Biochemist: The target is the YopX protein: MDTQLCKAKSISSGQWVCGYYVKGLDMYDKEVHLIFEPATIFYSSGETDGFEEIDPKTLCRCTGSHDKNGKLIFENDILNGELYNVVSYGNGENEFLGMNVGWYVQRDNFESWCELNDLEMYEVTGNILDNI

The starting design is a 65-residue minibinder: MKKLTEEELEEVARRYREFAKSEEARKLGNDNIKRVGYFVFHYYPDPEEQPEIAQAAFEVIAEEQ

Predicted complex (target, then binder):
Amino acid sequence: MDTQLCKAKSISSGQWVCGYYVKGLDMYDKEVHLIFEPATIFYSSGETDGFEEIDPKTLCRCTGSHDKNGKLIFENDILNGELYNVVSYGNGENEFLGMNVGWYVQRDNFESWCELNDLEMYEVTGNILDNI
Amino acid sequence: MKKLTEEELEEVARRYREFAKSEEARKLGNDNIKRVGYFVFHYYPDPEEQPEIAQAAFEVIAEEQ
């Protein structure tokens, strides 16, 4: 459900959009990266309302968790503002901090980490990709 | 969003491949968003399935490069 959502920056607006990520081909067989909103409307003509081309370098996966205000937490989100608490994913093959697997919070300017839990203490305040 | 079984998703892929060869798809031009939009609207009218149907159709497109 929520775990299949992504967010990324729209090529046309530069703003974050959230939805389902798909990779396709444009009319010239060039790779194109799209997000379509859960509320996308499909018309009989084939036209759609809710698809947006996005910059794949900004693609952030949803963790499936919510912050204390009910806001979904995404990859690279910054939690609690003033000290960087950055949401990251470990696949177990990195030697960083004991082969971390799954979603975690990188803390203290990358000197420590904790599992993404105790969510009532966290508030999403930004994303490390906000100014790209 | 309604989750589809693996068998249902394979059927979507099969139907999309047949649609992609059809005169209907050819008349839409070489626009993959429009082709997927048309396919979803006409073949899968249940809006709760449509997101997963669209994703499956785009997976077919990505495989065929």

Where do they meet?

Structural biologist: Binder helices 3 and 4 lie against the target's strands and neighboring loops. The site is largely hydrophobic, with target Tyr20, Val22, Leu25, Leu34, Phe36, Phe42 and Phe51, and also offers backbone groups for hydrogen bonding. Every structure and outcome here is a prediction, with no measurement behind it.

Biochemist: Each step makes replacements in the working design, the best binder so far. Is lysine 3 to asparagine, with glutamine 55 to histidine, an upgrade?

Structural biologist: Binder Lys3, in a loop, grazes target Gln4, while Gln55 in helix 4 rests on target Tyr20 and Phe36. No, a predicted downgrade. Asn3 hydrogen-bonds to the backbone of target Met1, and His55 trades target Phe36 for Gln4. The rigid ring may fit less well than glutamine, but either replacement could be responsible.

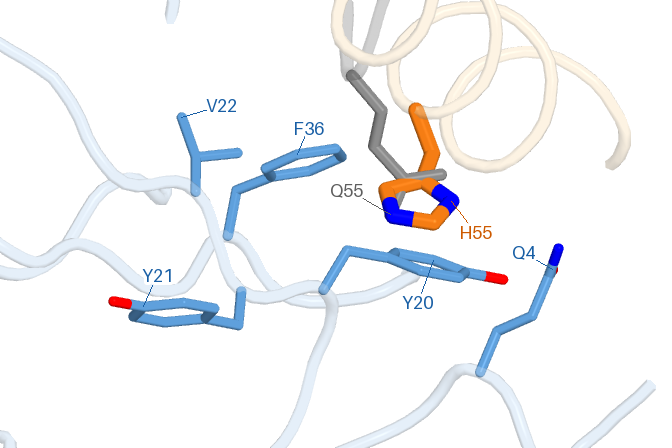
Glutamine 55 to histidine near target Gln4, Tyr20 and Phe36, with the old side chain gray, the new orange and target residues blue. Only one of the repeated predictions is pictured each time, with dashes for its possible hydrogen bonds; the text goes by what most predictions agree on, which may be fewer bonds.

Biochemist: Is isoleucine 61 to leucine likely to gain or lose affinity?

Structural biologist: Ile61, in helix 4, leans on target Leu25. The variant is predicted to lose affinity. Leu61 makes no lasting contact, so moving the side chain's branch probably spoils the fit despite similar hydrophobicity.

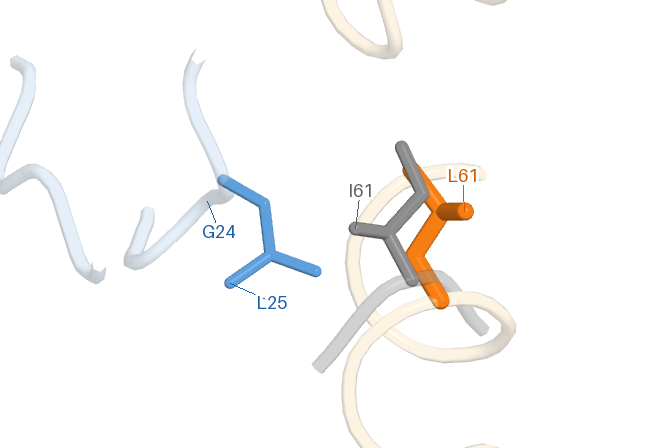
Isoleucine 61 to leucine beside target Gly24 and Leu25.

Biochemist: Does phenylalanine 58 to tyrosine give the target a stronger partner?

Structural biologist: Phe58, in helix 4, nestles among target Val22, Leu34 and Phe51. No, a far weaker one is predicted, and no reliable bound arrangement emerges. The added hydroxyl probably crowds this nonpolar patch or loses its water without finding a hydrogen-bond partner.

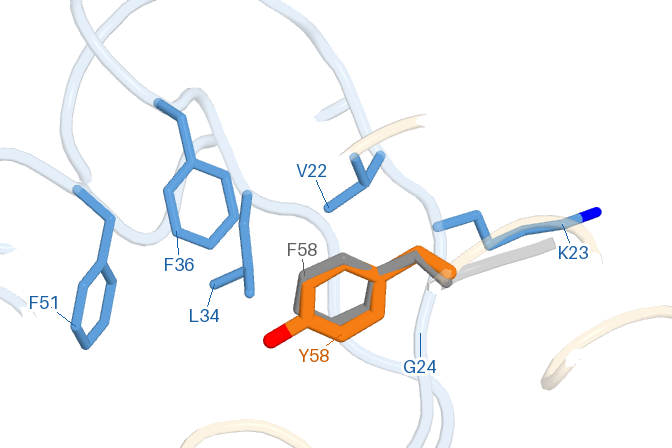
Phenylalanine 58 to tyrosine among target Val22, Leu34 and Phe51.

Biochemist: Is isoleucine 33 to methionine an upgrade?

Structural biologist: Ile33, in helix 3, sits against target Leu34 and Phe51. No, a large predicted downgrade, leaving the binder's placement uncertain. This patch may need a compact, branched shape that long, flexible methionine cannot supply.

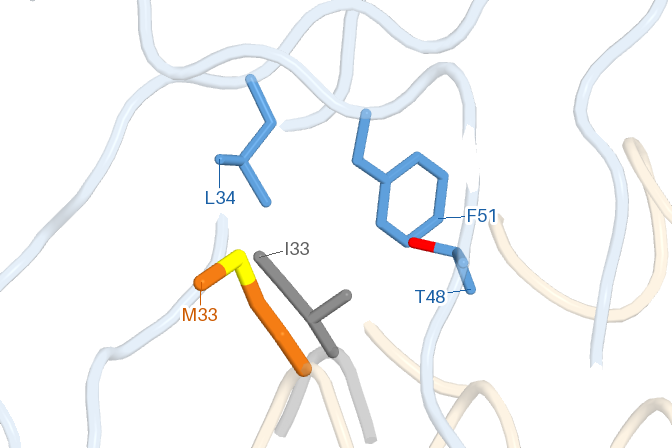
Isoleucine 33 to methionine near target Leu34, Thr48 and Phe51.

Biochemist: Assess asparagine 30 to phenylalanine with isoleucine 61 to methionine: affinity gained or lost?

Structural biologist: The binder's loop residue Asn30 touches target Met27 and hydrogen-bonds to its backbone; Ile61 meets target Leu25. A heavy loss is expected, with no trustworthy model of the complex. Phenylalanine's side chain cannot make that bond, and methionine changes the shape at 61, so both are suspects.

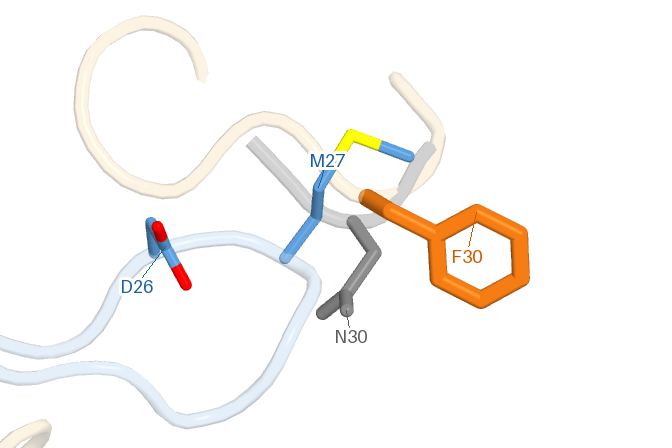
Asparagine 30 to phenylalanine beside target Asp26 and Met27.

Biochemist: Does glycine 37 to alanine, with glutamate 59 to aspartate, make a stronger partner?

Structural biologist: Gly37, in helix 3, only skims target Phe42, Tyr43, Gly46 and Thr48; Glu59, in helix 4, has no regular contact. Yes, a stronger partner is predicted, and both replacements enter the working design. Ala37 presses against target Phe42 and Phe51, while Asp59 stays unengaged. Among other shifts, binder Gln55 gains a hydrogen bond to the backbone of target Lys23. The new methyl plausibly fills a gap and steadies the helix, though its effect is not isolated.

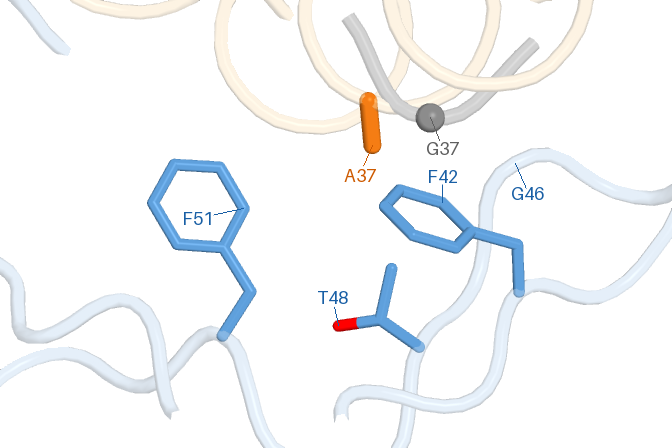
Glycine 37 to alanine near target Phe42, Gly46, Thr48 and Phe51.

Biochemist: Is tyrosine 38 to histidine an upgrade?

Structural biologist: Tyr38, in helix 3, just brushes target Ser44. No, more of a sidegrade in the predictions, so it is not kept. His38 has no persistent contact, suggesting that neither ring contributes much.

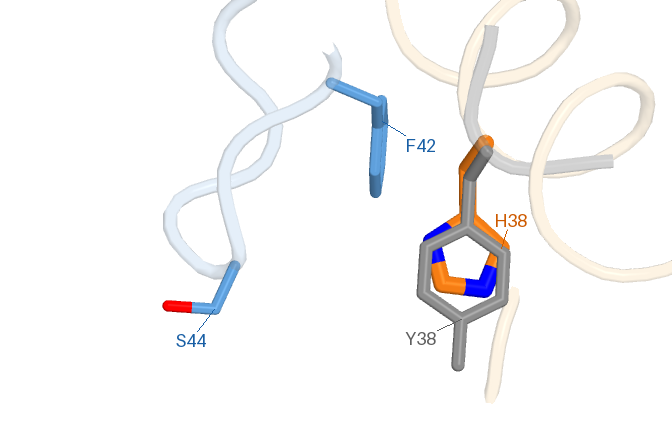
Tyrosine 38 to histidine near target Phe42 and Ser44.

Biochemist: Would isoleucine 33 to aspartate, with phenylalanine 41 to tryptophan, gain or lose affinity?

Structural biologist: Both sit in helix 3, Ile33 now against target Val32 and Leu34, and Phe41 against target Phe42. Predicted affinity falls sharply, and the binder cannot be placed reliably. Burying a carboxylate among hydrophobic groups is probably costly, and tryptophan may be too bulky, but their effects cannot be separated.

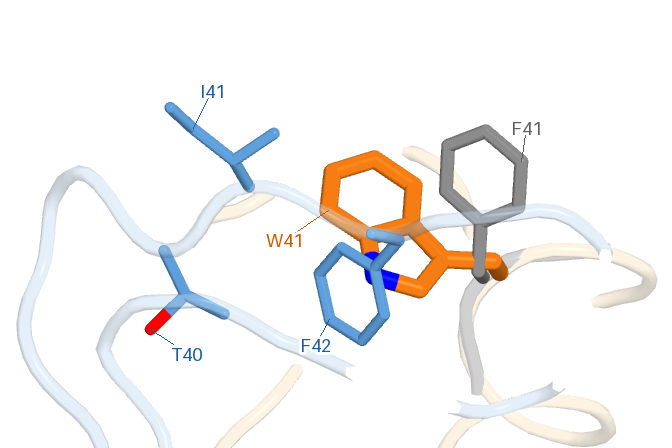
Phenylalanine 41 to tryptophan, laid onto the earlier design's pose, near target Thr40, Ile41 and Phe42.

Biochemist: Does aspartate 31 to leucine, with alanine 37 to valine, give a stronger partner?

Structural biologist: Asp31, in a binder loop, lightly touches target Met27; Ala37 meets target Phe42 and Phe51. No, a much weaker one is expected, with no dependable binding geometry. Valine may overfill the space that takes a methyl, and it favors helices less, although Leu31 could share the blame.

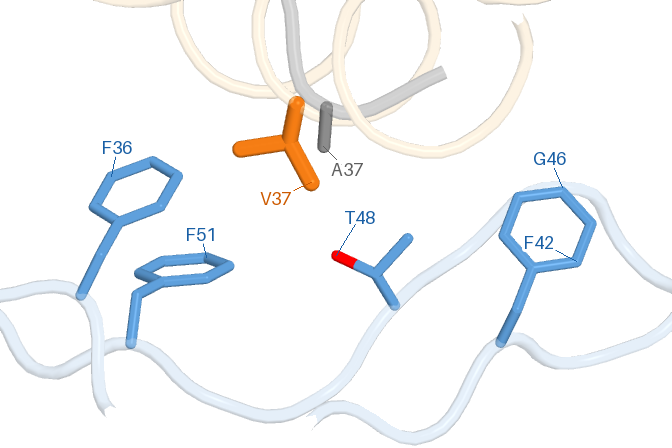
Alanine 37 to valine among target Phe36, Phe42 and Phe51.

Biochemist: Is lysine 3 to proline an upgrade?

Structural biologist: Lys3 has only its glancing contact with target Gln4. No, a predicted sidegrade, and lysine stays. Pro3 makes no stable contact, and a loop so near the chain's end presumably accommodates its constrained backbone.

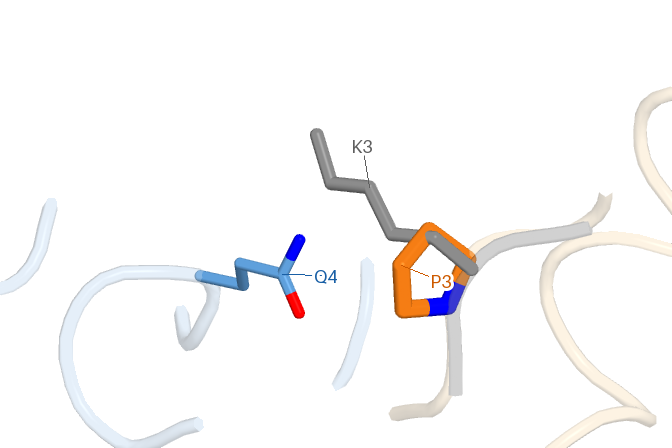
Lysine 3 to proline near target Gln4.

Biochemist: Assess aspartate 31 to lysine: likely to gain or lose affinity?

Structural biologist: Asp31 hardly reaches target Met27. Likely neither; predicted affinity holds, and the working design stands. Lys31 lies against that methionine, but binder Ile61 and Gln65 lose touch with target Leu25. Gains and losses may cancel, and the sign of the charge here seems unimportant.

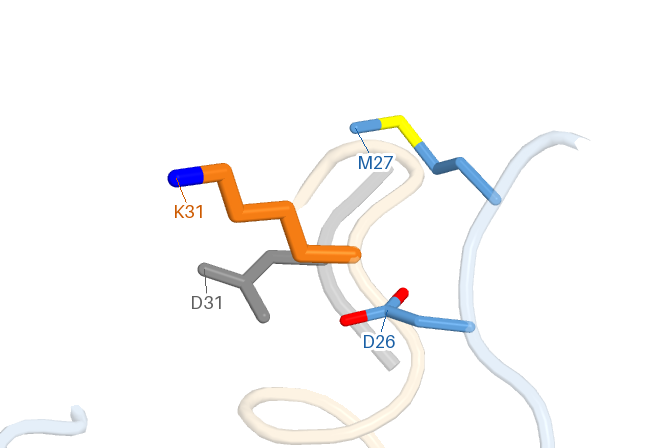
Aspartate 31 to lysine beside target Asp26 and Met27.

Biochemist: Does proline 51 to arginine, with glutamine 55 to methionine, make a stronger partner?

Structural biologist: Pro51, in helix 4, rests on target Tyr20 and Phe36; Gln55 touches target Val22 and bonds to the backbone of target Lys23. No, a far weaker one is predicted, without a credible docked structure. Arginine probably fits poorly against the rings, and methionine gives up the hydrogen-bonding amide; either might account for it.

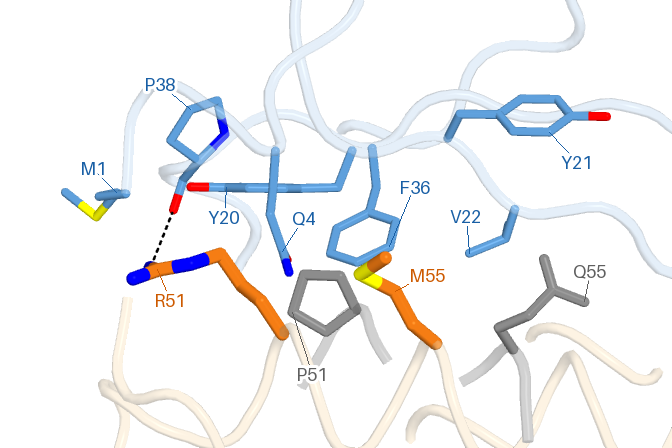
Proline 51 to arginine and glutamine 55 to methionine near target Tyr20, Val22 and Phe36.

Biochemist: Is alanine 20 to arginine, with asparagine 32 to proline, an upgrade?

Structural biologist: Binder Ala20, in helix 1, has no consistent contact; Asn32, in helix 3, hydrogen-bonds to the backbone of target Leu25 and Asp26. No, a computed sidegrade, and neither is retained. Arg20 stays free, Pro32 lies against target Asp26 and Met27, and binder Phe41 picks up target Phe36 and Thr40. Proline often suits a helix's beginning, and the new packing may offset the lost bonds.

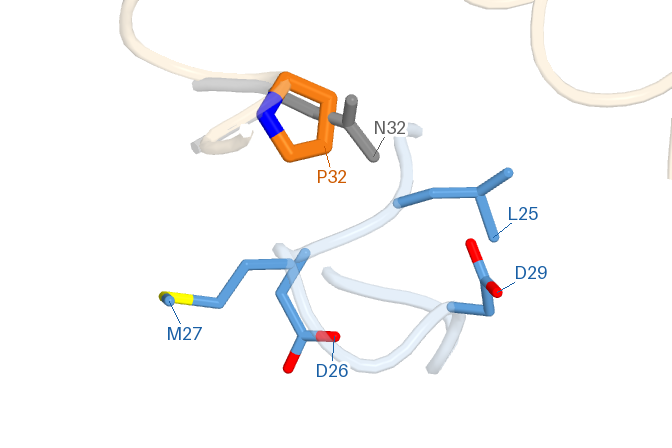
Asparagine 32 to proline near target Leu25, Asp26 and Met27.

Biochemist: Is phenylalanine 58 to leucine likely to gain or lose affinity?

Structural biologist: Phe58 now covers target Val22, Gly24 and Leu34. A large loss is predicted, with the complex too uncertain to show contacts. Leucine probably cannot cover what the flat ring does. Taken with tyrosine, this suggests a need for both the ring's shape and its nonpolar edge.

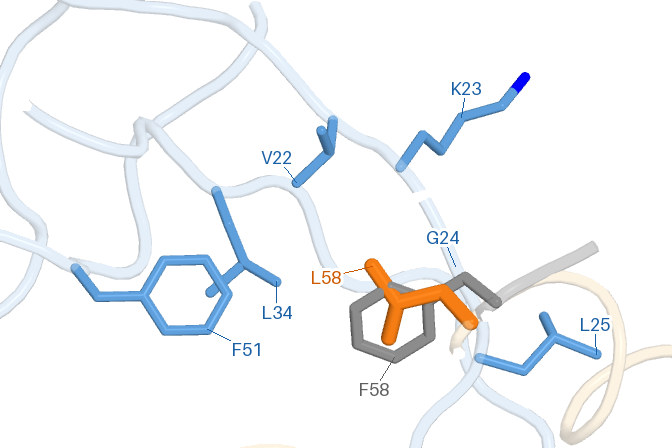
Phenylalanine 58 to leucine among target Val22, Gly24 and Leu34.

Biochemist: Does proline 51 to aspartate give the target a stronger partner?

Structural biologist: Pro51 contacts the rings of target Tyr20 and Phe36. No, a much weaker one is modelled, with no convincing placement. This time position 51 changes alone. As with arginine, a charged group is probably a poor substitute for proline's compact, nonpolar ring.

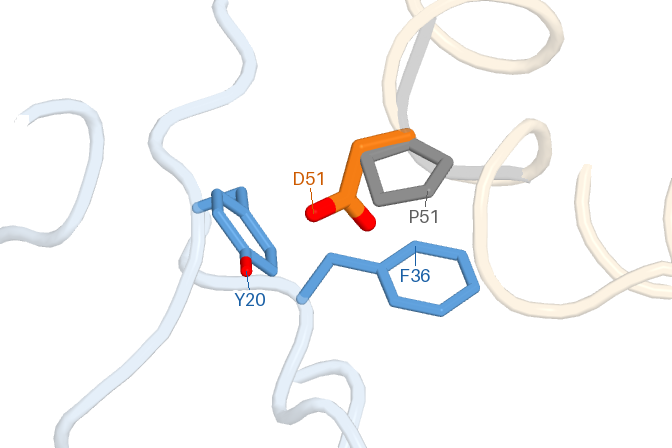
Proline 51 to aspartate, laid onto the earlier design's pose, beside target Tyr20 and Phe36.

Biochemist: Is lysine 3 to arginine, with glutamine 55 to asparagine, an upgrade?

Structural biologist: Lys3 grazes target Gln4, and Gln55 engages target Val22 and the Lys23 backbone. No, a predicted downgrade. Arg3 remains marginal; Asn55 keeps the valine contact but loses the hydrogen bond, and binder Asn32 loses its bond to target Leu25. An amide held one carbon closer probably cannot reach, though the paired replacement leaves some doubt.

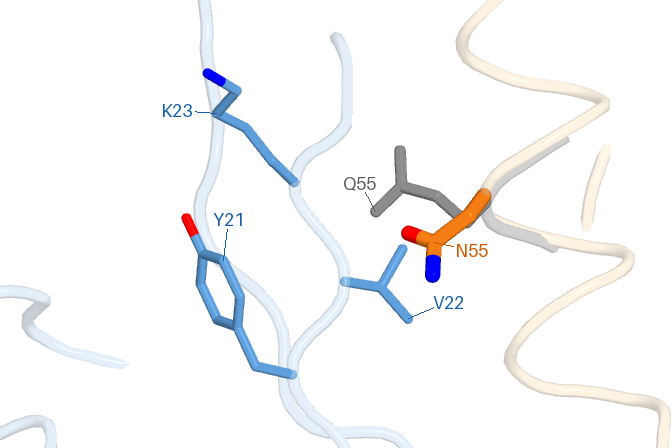
Glutamine 55 to asparagine near target Tyr21, Val22 and Lys23.

Biochemist: Would glutamine 55 to valine gain or lose affinity?

Structural biologist: Gln55 again starts against target Val22, bonded to the target's Lys23 backbone. It is expected to lose a great deal. Val55 touches target Val22 and Phe36 but cannot make that bond, and binder Val40 parts from target Phe36. Hydrophobic contact apparently cannot substitute for glutamine's combination of reach and polarity.

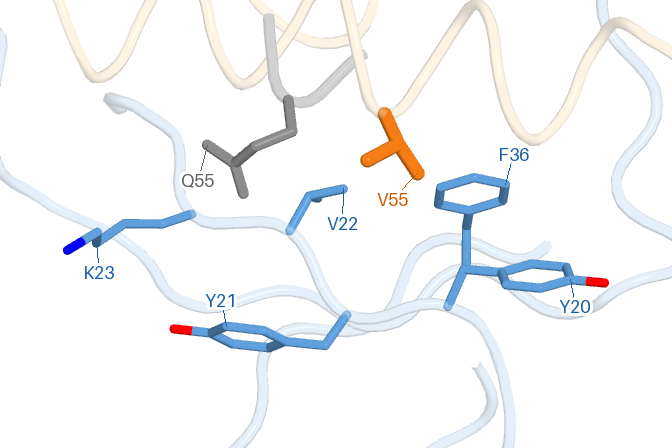
Glutamine 55 to valine near target Val22, Lys23 and Phe36.

Biochemist: Does phenylalanine 41 to histidine make a stronger partner?

Structural biologist: Binder Phe41 leans on target Phe42. Yes, a stronger one is predicted, and it joins the working design. His41 contacts both target Phe36 and Phe42. Elsewhere, binder Ile33 gains target Asp26, while Ala37 loses target Phe42 and Val40 loses target Phe36. The smaller, more polar ring may settle more comfortably here, though these mixed changes do not fully explain the gain.

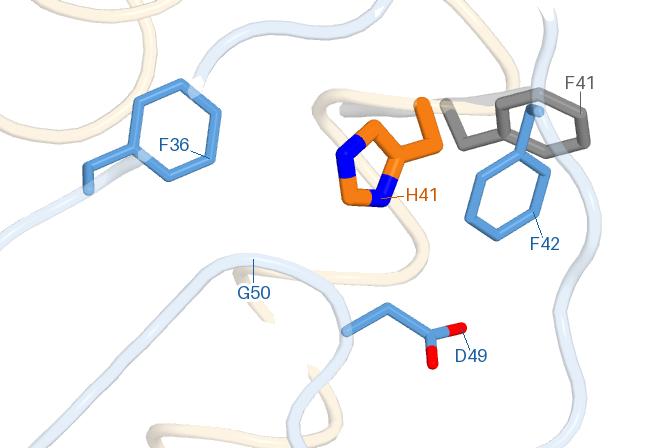
Phenylalanine 41 to histidine near target Phe36, Phe42, Asp49 and Gly50.

Biochemist: Is glutamate 52 to arginine, with isoleucine 61 to lysine, an upgrade?

Structural biologist: Glu52, in helix 4, lies near the similarly charged target Asp2; Ile61 touches target Leu25. No, a predicted sidegrade, so neither is adopted. Arg52 forms a salt bridge with target Asp2 and bonds to the backbone of target Met1, while Lys61 still reaches target Leu25. Binder Met1 and Pro47 both lose target Pro38, however, and such losses may offset the better charge pairing.

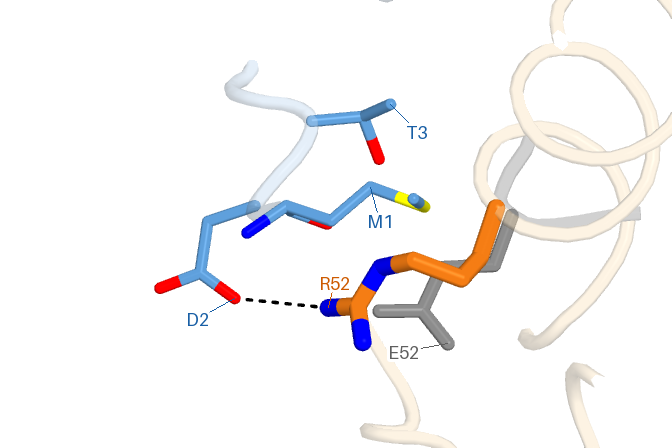
Glutamate 52 to arginine near target Met1, Asp2 and Thr3.

Biochemist: Which design comes out best overall?

Structural biologist: The one carrying glycine 37 to alanine, glutamate 59 to aspartate and phenylalanine 41 to histidine. It has a confidently modelled interface and is predicted to bind far better than the start: MKKLTEEELEEVARRYREFAKSEEARKLGNDNIKRVAYFVHHYYPDPEEQPEIAQAAFDVIAEEQ

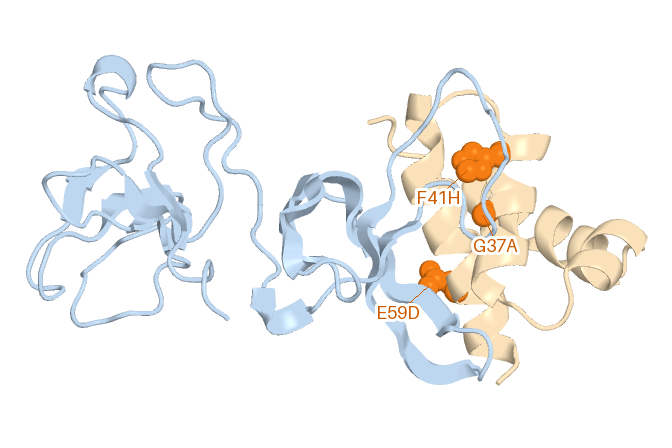
The final complex, with the target pale blue, the binder pale orange and side chains that differ from the start as orange spheres.

Biochemist: What does this target want from a binder?

Structural biologist: The predictions favor closely fitted nonpolar groups: branched Ile33 against target Leu34 and Phe51, compact Pro51 against target Tyr20 and Phe36, and the Phe58 ring over target Val22, Gly24 and Leu34. They also favor histidine at 41 beside target Phe36 and Phe42, glutamine at 55 reaching the target's Lys23 backbone, and probably a small alanine at 37. At binder position 61, isoleucine beats leucine, although lysine passes alongside Arg52.

They disfavor methionine at 33, aspartate at 51, valine at 55, and tyrosine or leucine at 58. Paired replacements also cast doubt on charge at 33 and extra bulk at 37 or 41. Binder positions 3, 20, 31, 32, 38 and 52 tolerate some change, but extra peripheral contacts, even a salt bridge, need not raise predicted affinity.